# Minibinder design against an Endozoicomonas nucleotidyltransferase substrate binding protein

The surface covered by this 63-residue minibinder was a largely helical face of a nucleotidyltransferase substrate binding protein from an unclassified Endozoicomonas. The target sequence may be a single domain of that protein. All structures and binding changes described here came from a computational model, and none was observed in an experiment.

Target sequence: MTPTPDDRWKQRFENYQNALAVLDSAVAAVQAAPEDILYRIALIQSFKFSWELGWKVMKDYLNYEGIEVQPSPRQVIKQAFQQQIISDGQLWIDMLEASTMSHAYDNQKAQQAAKAIQHRYHPALVALSDCFTGRVTP

Starting binder: MTPREEILKILQLAQKLFVPISKDEKKRKKVKSFVEAVAYNDLSEEEIKEILFEIFDMIPKAV

Folding the sequences together gives this model.
């Protein structure tokens, strides 16, 4: 009888996968029309809520495994790296910083953020999804 | 896929994310109404931009 504890991280993971589907679609849209302001807004915002759900899935998974961790993004990322859930801890720290800094969508910083999301951050978020997919059915 | 179809797909996926995580029925109905407005009306780019901001601002508060 494991449905309640087992279901918590898996439910968060389902929410993460739904968020990642939004980001996937926004990435495709921006690649087709890089200067479209609506697509850039969708990309940056869906990155932010995908990142938020990503570290929370990792937190819930670590709790499910019985691993005590402070409920902060930095501490969760550190422990997730130690547990081989993620392979590039600095990239996840870069995402943490990116998630808190963008406030405008039509300037050079927003363009740089959009490029980083497409080329560095989105692949890492997909890799996390692949990792947890494997752990749902080891 | 046209730009309108692509934005609609993004908004429909955002609705799929938001509806099960929100505890606020008023917000769920509002998101549904916004997605339907984009799907069934000839909205301007500015109107779609406002809808995008409205929906995407609700999601972080619910996650």

One side of the site ran from target N15 through V22 to A29, and the other from target L38 through I41, A42 and F49 to K56. Binder helix 1 lay mainly along the first stretch and helix 3 along the second, with both reaching target L38, A42 and F49. Every mutation was made in the binder, and each design was compared with its parent sequence, the best one found up to that point.

## 1. L52F/I59Y

Computed binding went down sharply with L52F/I59Y. In the parent sequence, these helix 3 residues had rested against the target, L52 on I41 and A42, and I59 on F49. The mutant could not be placed reliably, so its contacts were unknown. Two larger, rigid aromatic rings may have crowded the interface, but neither could be blamed individually. The starting sequence remained the parent.

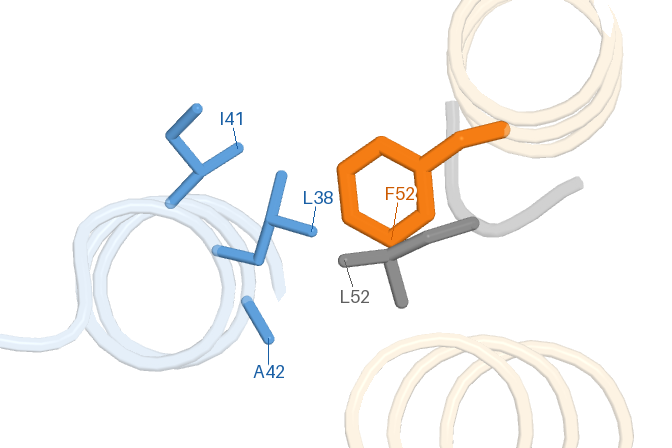
Binder L52F near target L38, I41 and A42, with the old side chain in gray, the new one in orange and target residues in blue. Here and below, any dashes link polar atoms that lie close in one sampled model; some don't hold up in repeat predictions, and the text doesn't count them.

## 2. E6F

E6F, in helix 1, was predicted to be severely damaging. The glutamate had touched target A29 and Y39, and phenylalanine kept both while reaching S25 and A26. However, the binder shifted. Its P3 met target Y39, while its I7, I10 and L13 lost contact with target Y39, S25 and A21, respectively. The ring probably made room for itself at the expense of packing along the helix, and it was not kept.

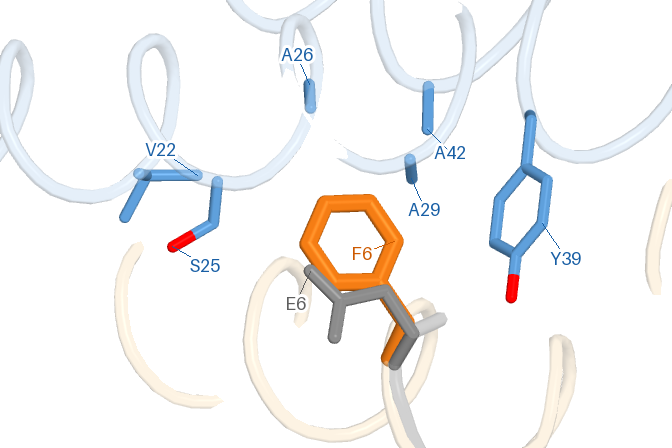
Binder E6F with target S25, A26, A29 and Y39, the old binder superimposed on the new pose.

## 3. L17A

Predicted affinity rose with L17A. This helix 1 leucine had contacted target N15, N18, A19 and F49, whereas alanine touched only N18 and F49. Binder A14, I21 and E45 picked up target V22, F49 and I37, respectively, although binder L13, K49 and F56 each lost a contact. A small side chain may have let the helix settle more comfortably beside the polar asparagines. The L17A design became the parent sequence.

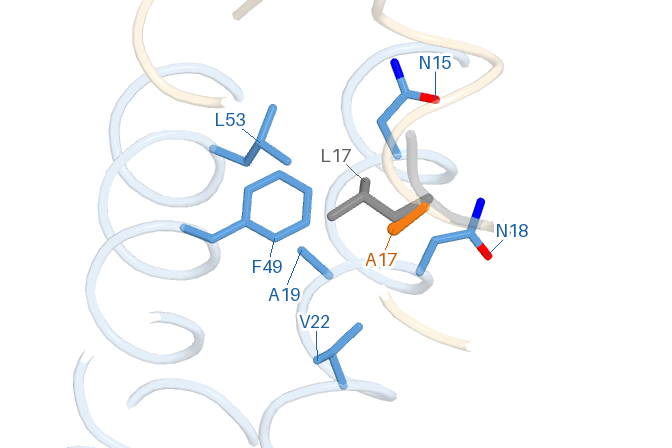
Binder L17A with target N15, N18, A19 and F49.

## 4. L13W/I21T

L13W/I21T was far inferior by the score, and both mutations were dropped. Binder L13 had sat against target V22, and binder I21 against target N15 and F49. The model found no dependable arrangement for the mutant complex. Tryptophan may have been too bulky between the helices, and threonine offered less nonpolar surface to the phenylalanine, but these possibilities were not separated.

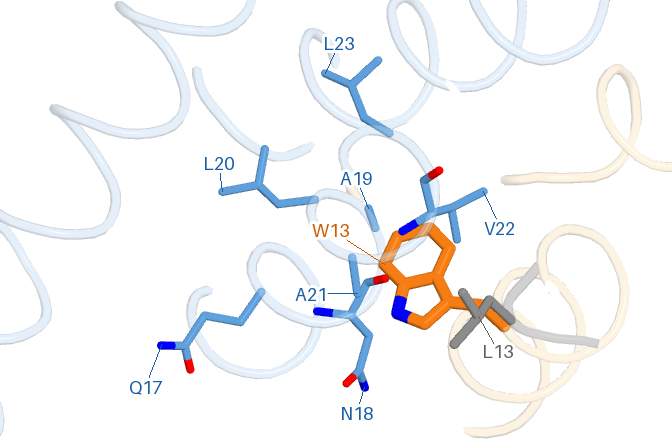
Binder L13W near target N18, A21 and V22, the variant superimposed on the earlier design's pose.

## 5. L13K/F56L

With L13K/F56L, predicted affinity fell steeply. Both original side chains had touched target V22, L13 from helix 1 and F56 from helix 3, and F56 had also met target Q45 and S46. The mutant's position on the target was too uncertain to assign contacts. Putting a charge beside a valine while shrinking a neighboring hydrophobic residue could have undermined this patch, though the pair alone could not show which mattered. The parent sequence was retained.

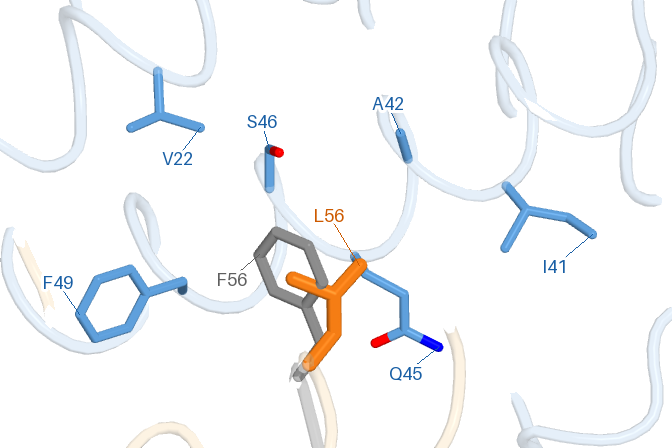
Binder F56L near target V22, A42, Q45, S46 and F49.

## 6. I48T

The helix 3 mutation I48T sent computed binding down by a large margin and was discarded. Threonine still touched target L38, as isoleucine had, and binder K49 gained a contact with the same residue. The contacts therefore did not explain the loss. One possibility was that a smaller side chain bearing a hydroxyl covered the nonpolar leucine less well.

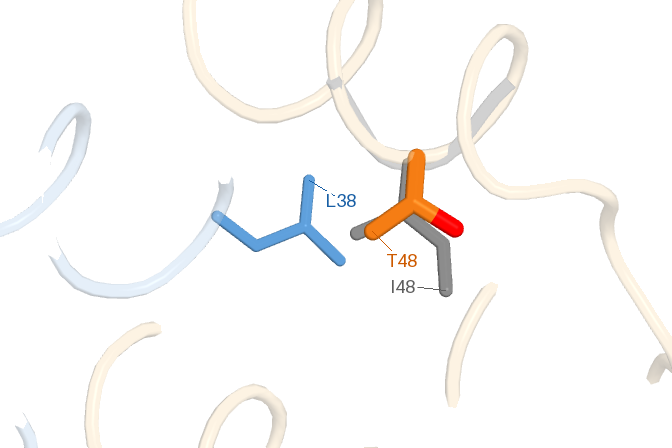
Binder I48T beside target L38.

## 7. K49F/F53L

K49F/F53L was inferior to the parent sequence by the score. At binder position 49, phenylalanine added target I37 and L38 to the lysine's contact with I41. One turn along helix 3, leucine at position 53 kept target I41 but lost Q45. Binder E45 also left target I37 and came close to target D36, another negative charge. That repulsion or the lost packing may have outweighed the added hydrophobic contact, and neither mutation was carried forward.

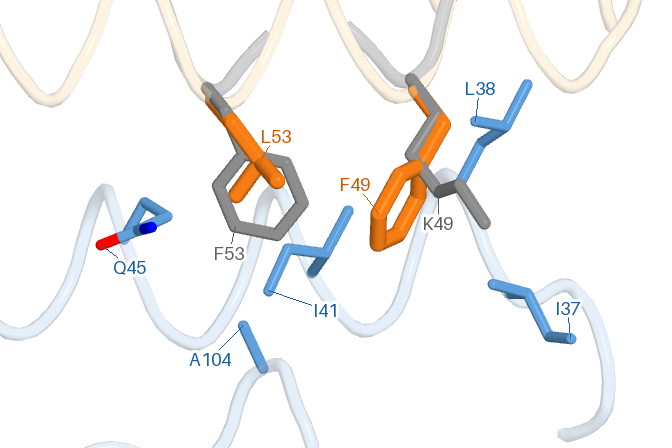
Binder K49F/F53L with target I37, L38, I41 and Q45.

## 8. L13G

L13G was predicted to be damaging. Glycine hardly reached target V22, which the leucine had covered, and neighboring binder A14 lost its contact with V22 too. Binder F56 gained target F49, evidently without compensating. Lost nonpolar packing and glycine's poor helix propensity were both plausible causes. Together with the failed tryptophan and lysine combinations, this was consistent with a preference for a medium-sized hydrophobic residue, and L13 stayed.

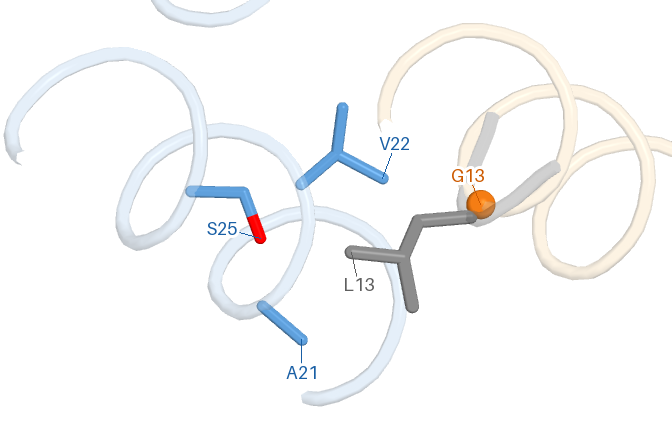
Binder L13G with target A21, V22 and S25.

## 9. P60I

Computed binding went up with P60I. The proline, late in helix 3, had made no consistent contact with the target, while isoleucine lay against target Q45 and F49. Binder L13, K49 and F56 regained the contacts they had lost in design 3, while binder A17 and I21 left target F49 and binder E45 left target I37. The benefit may have come from covering the aromatic ring and from restoring a backbone NH, which proline lacks, to the helix. The parent sequence now carried L17A/P60I.

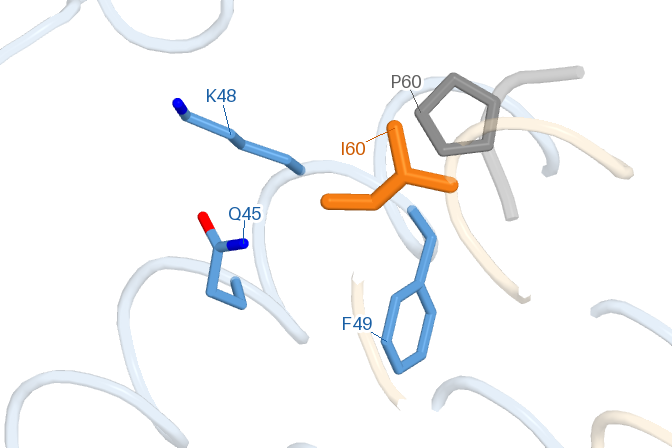
Binder P60I with target Q45, K48 and F49.

## 10. F53Y

F53Y was predicted to be tolerated, with no clear gain. In this parent sequence, the phenylalanine had touched target I41 and Y105. Tyrosine kept I41 and exchanged Y105 for Q45, and binder L13 lost target A21. The ring appeared to do much the same job with or without a hydroxyl, so F53 was retained.

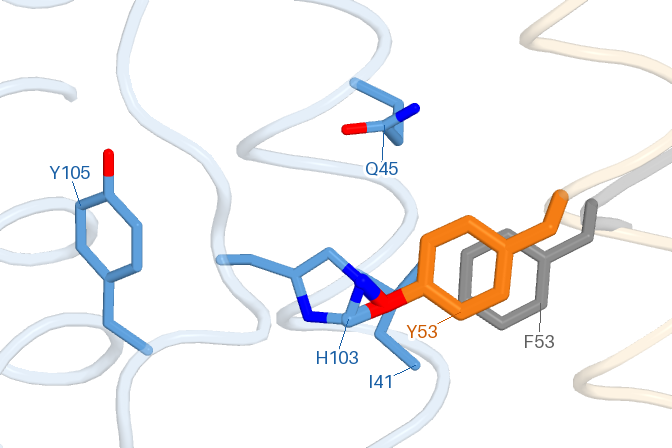
Binder F53Y with target I41, Q45, H103 and Y105.

## 11. K9I

Predicted affinity was essentially unchanged by K9I. Lysine and isoleucine alike only grazed target S25. Elsewhere, binder A17 and I21 returned to target F49 and binder E45 to target I37, while binder L13 and F56 lost target A21 and A42, respectively. This helix 1 position seemed too peripheral for extra hydrophobicity to help, and the mutation was not adopted.

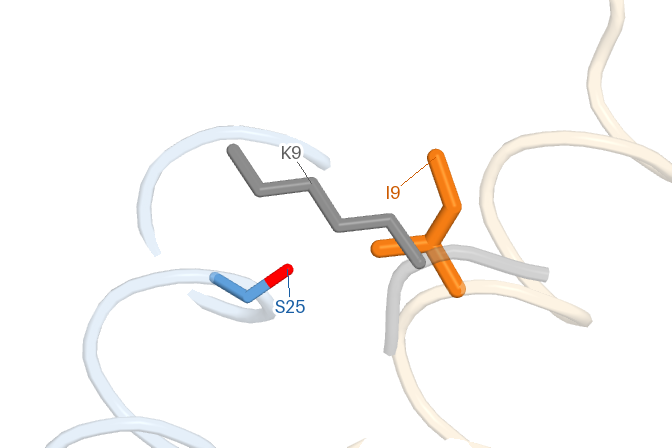
Binder K9I beside target S25.

## 12. E45D

E45D came out level with the parent sequence by the score. The helix 3 glutamate had touched target L38 while lying near the negatively charged target D36. The shorter aspartate kept the L38 contact and was no longer close to D36. Since relieving that proximity brought no clear benefit, the repulsion was probably minor in this parent. E45 stayed in place.

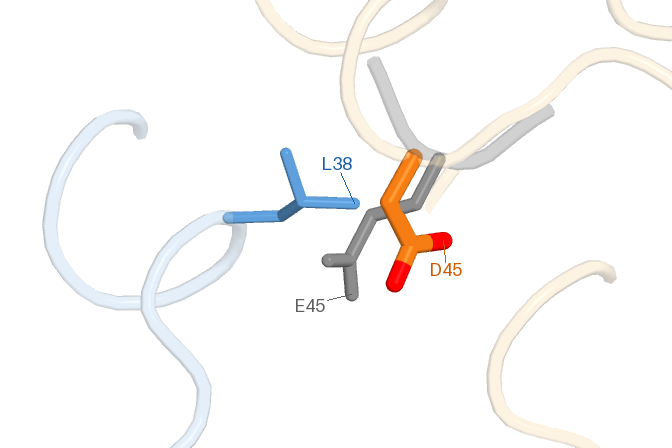
Binder E45D beside target L38.

## 13. P3R/I59A

P3R/I59A was predicted to be advantageous. At the start of helix 1, proline had only brushed target Y39. Arginine lay along target D36, L38 and Y39 and formed a salt bridge with D36, a loop residue. In helix 3, alanine at position 59 kept the isoleucine's contact with target F49. Binder A17 and I21 also regained target F49, and binder F53 moved from target Y105 to Q45, while binder L13 and F56 each lost a contact.

The salt bridge was an attractive explanation, but the smaller alanine might equally have eased packing around target F49. Neither mutation was tested alone, and both entered the parent sequence.

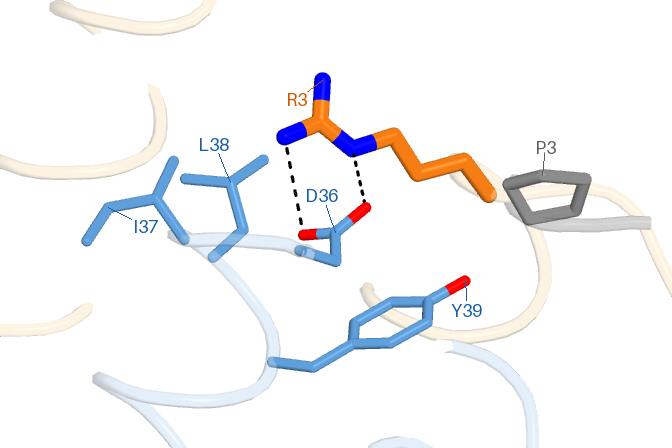
Binder P3R with target D36, I37, L38 and Y39.

## 14. E6D

Computed binding held steady with E6D. Aspartate gave up the glutamate's contact with target A29 but stayed against target Y39 and formed a hydrogen bond to it. The gain and loss may have offset each other. Set beside E6F, this suggested that the position suited a modest acidic side chain better than a bulky ring. The parent sequence kept E6.

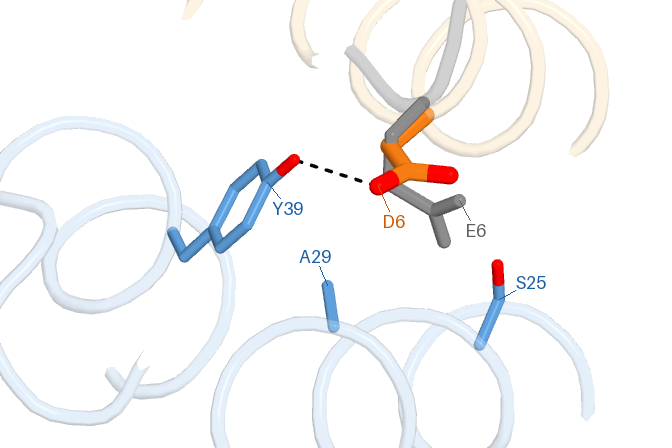
Binder E6D with target S25, A29 and Y39.

## 15. V63R

V63R, at the binder's C terminus, was neither superior nor inferior by the score. Valine had nestled against target F49, E52, L53 and K56, with a backbone hydrogen bond to K56. Arginine replaced these with a salt bridge to target E52 and a backbone hydrogen bond to target R12, but it also brought positive charge near target K56. The polar gains seemed only to balance that repulsion and the lost packing, and V63 was kept.

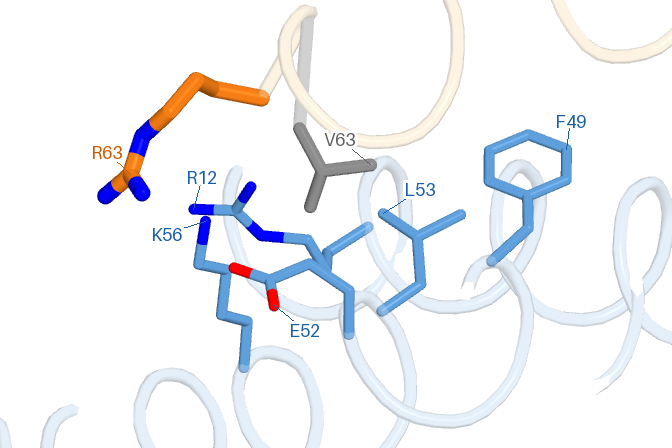
Binder V63R with target R12, F49, E52, L53 and K56.

## 16. F56L

On its own, F56L left predicted affinity about where it was. Phenylalanine had touched target V22, Q45, S46 and F49, and leucine kept only Q45. Binder F53 gained target Y105 and binder I60 gained target Q45, while binder R3, I10 and E45 lost packing against target D36, A26 and L38, respectively. The contacts did not readily explain why so much could be lost without cost. The result pointed toward L13K as the larger problem in design 5, although the parent sequence had changed since then. F56 was retained.

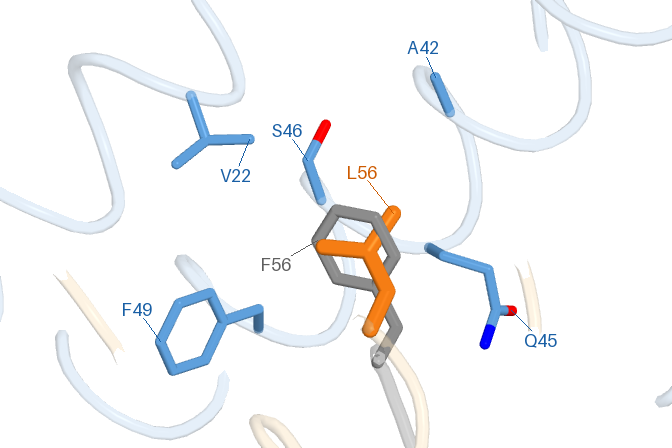
Binder F56L with target V22, A42, Q45, S46 and F49.

## What the predictions favored for this target

The best design came from design 13 and carried P3R/L17A/I59A/P60I. It was far superior to the starting binder by the score, and its interface was modelled with confidence.

Final binder: MTRREEILKILQLAQKAFVPISKDEKKRKKVKSFVEAVAYNDLSEEEIKEILFEIFDMAIKAV

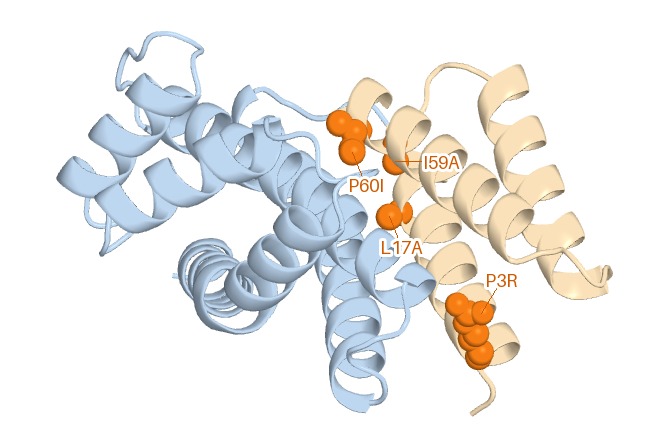
The final complex, with the target in pale blue, the binder in pale orange and side chains that differ from the start as orange spheres.

The predictions favored a mostly nonpolar interface with side chains matched to the available space. Binder I7, I48 and L52 gathered around target L38, with L52 and F53 covering target I41. Binder I10 lay over target S25, A26 and A42, and binder L13 over target V22. Single mutations supported keeping hydrophobic side chains at binder positions 13 and 48, whereas position 53 accepted either phenylalanine or tyrosine and position 56 either phenylalanine or leucine.

Around target F49, the model preferred alanine to leucine at binder position 17 and isoleucine to proline at position 60. Arginine at position 3, paired with target D36, and alanine at position 59 were favored as a combination. Toward the edges, K9I, E45D, E6D and V63R made little predicted difference, even when they added a hydrogen bond or salt bridge.

The single changes to avoid were phenylalanine at binder position 6, glycine at 13 and threonine at 48. The model also disfavored the pairs that put tryptophan or lysine at 13, or new aromatic rings at 49, 52 and 59. More contacts did not reliably mean better predicted binding, and a side chain that let both helices sit well appeared to matter more than one that touched many target residues.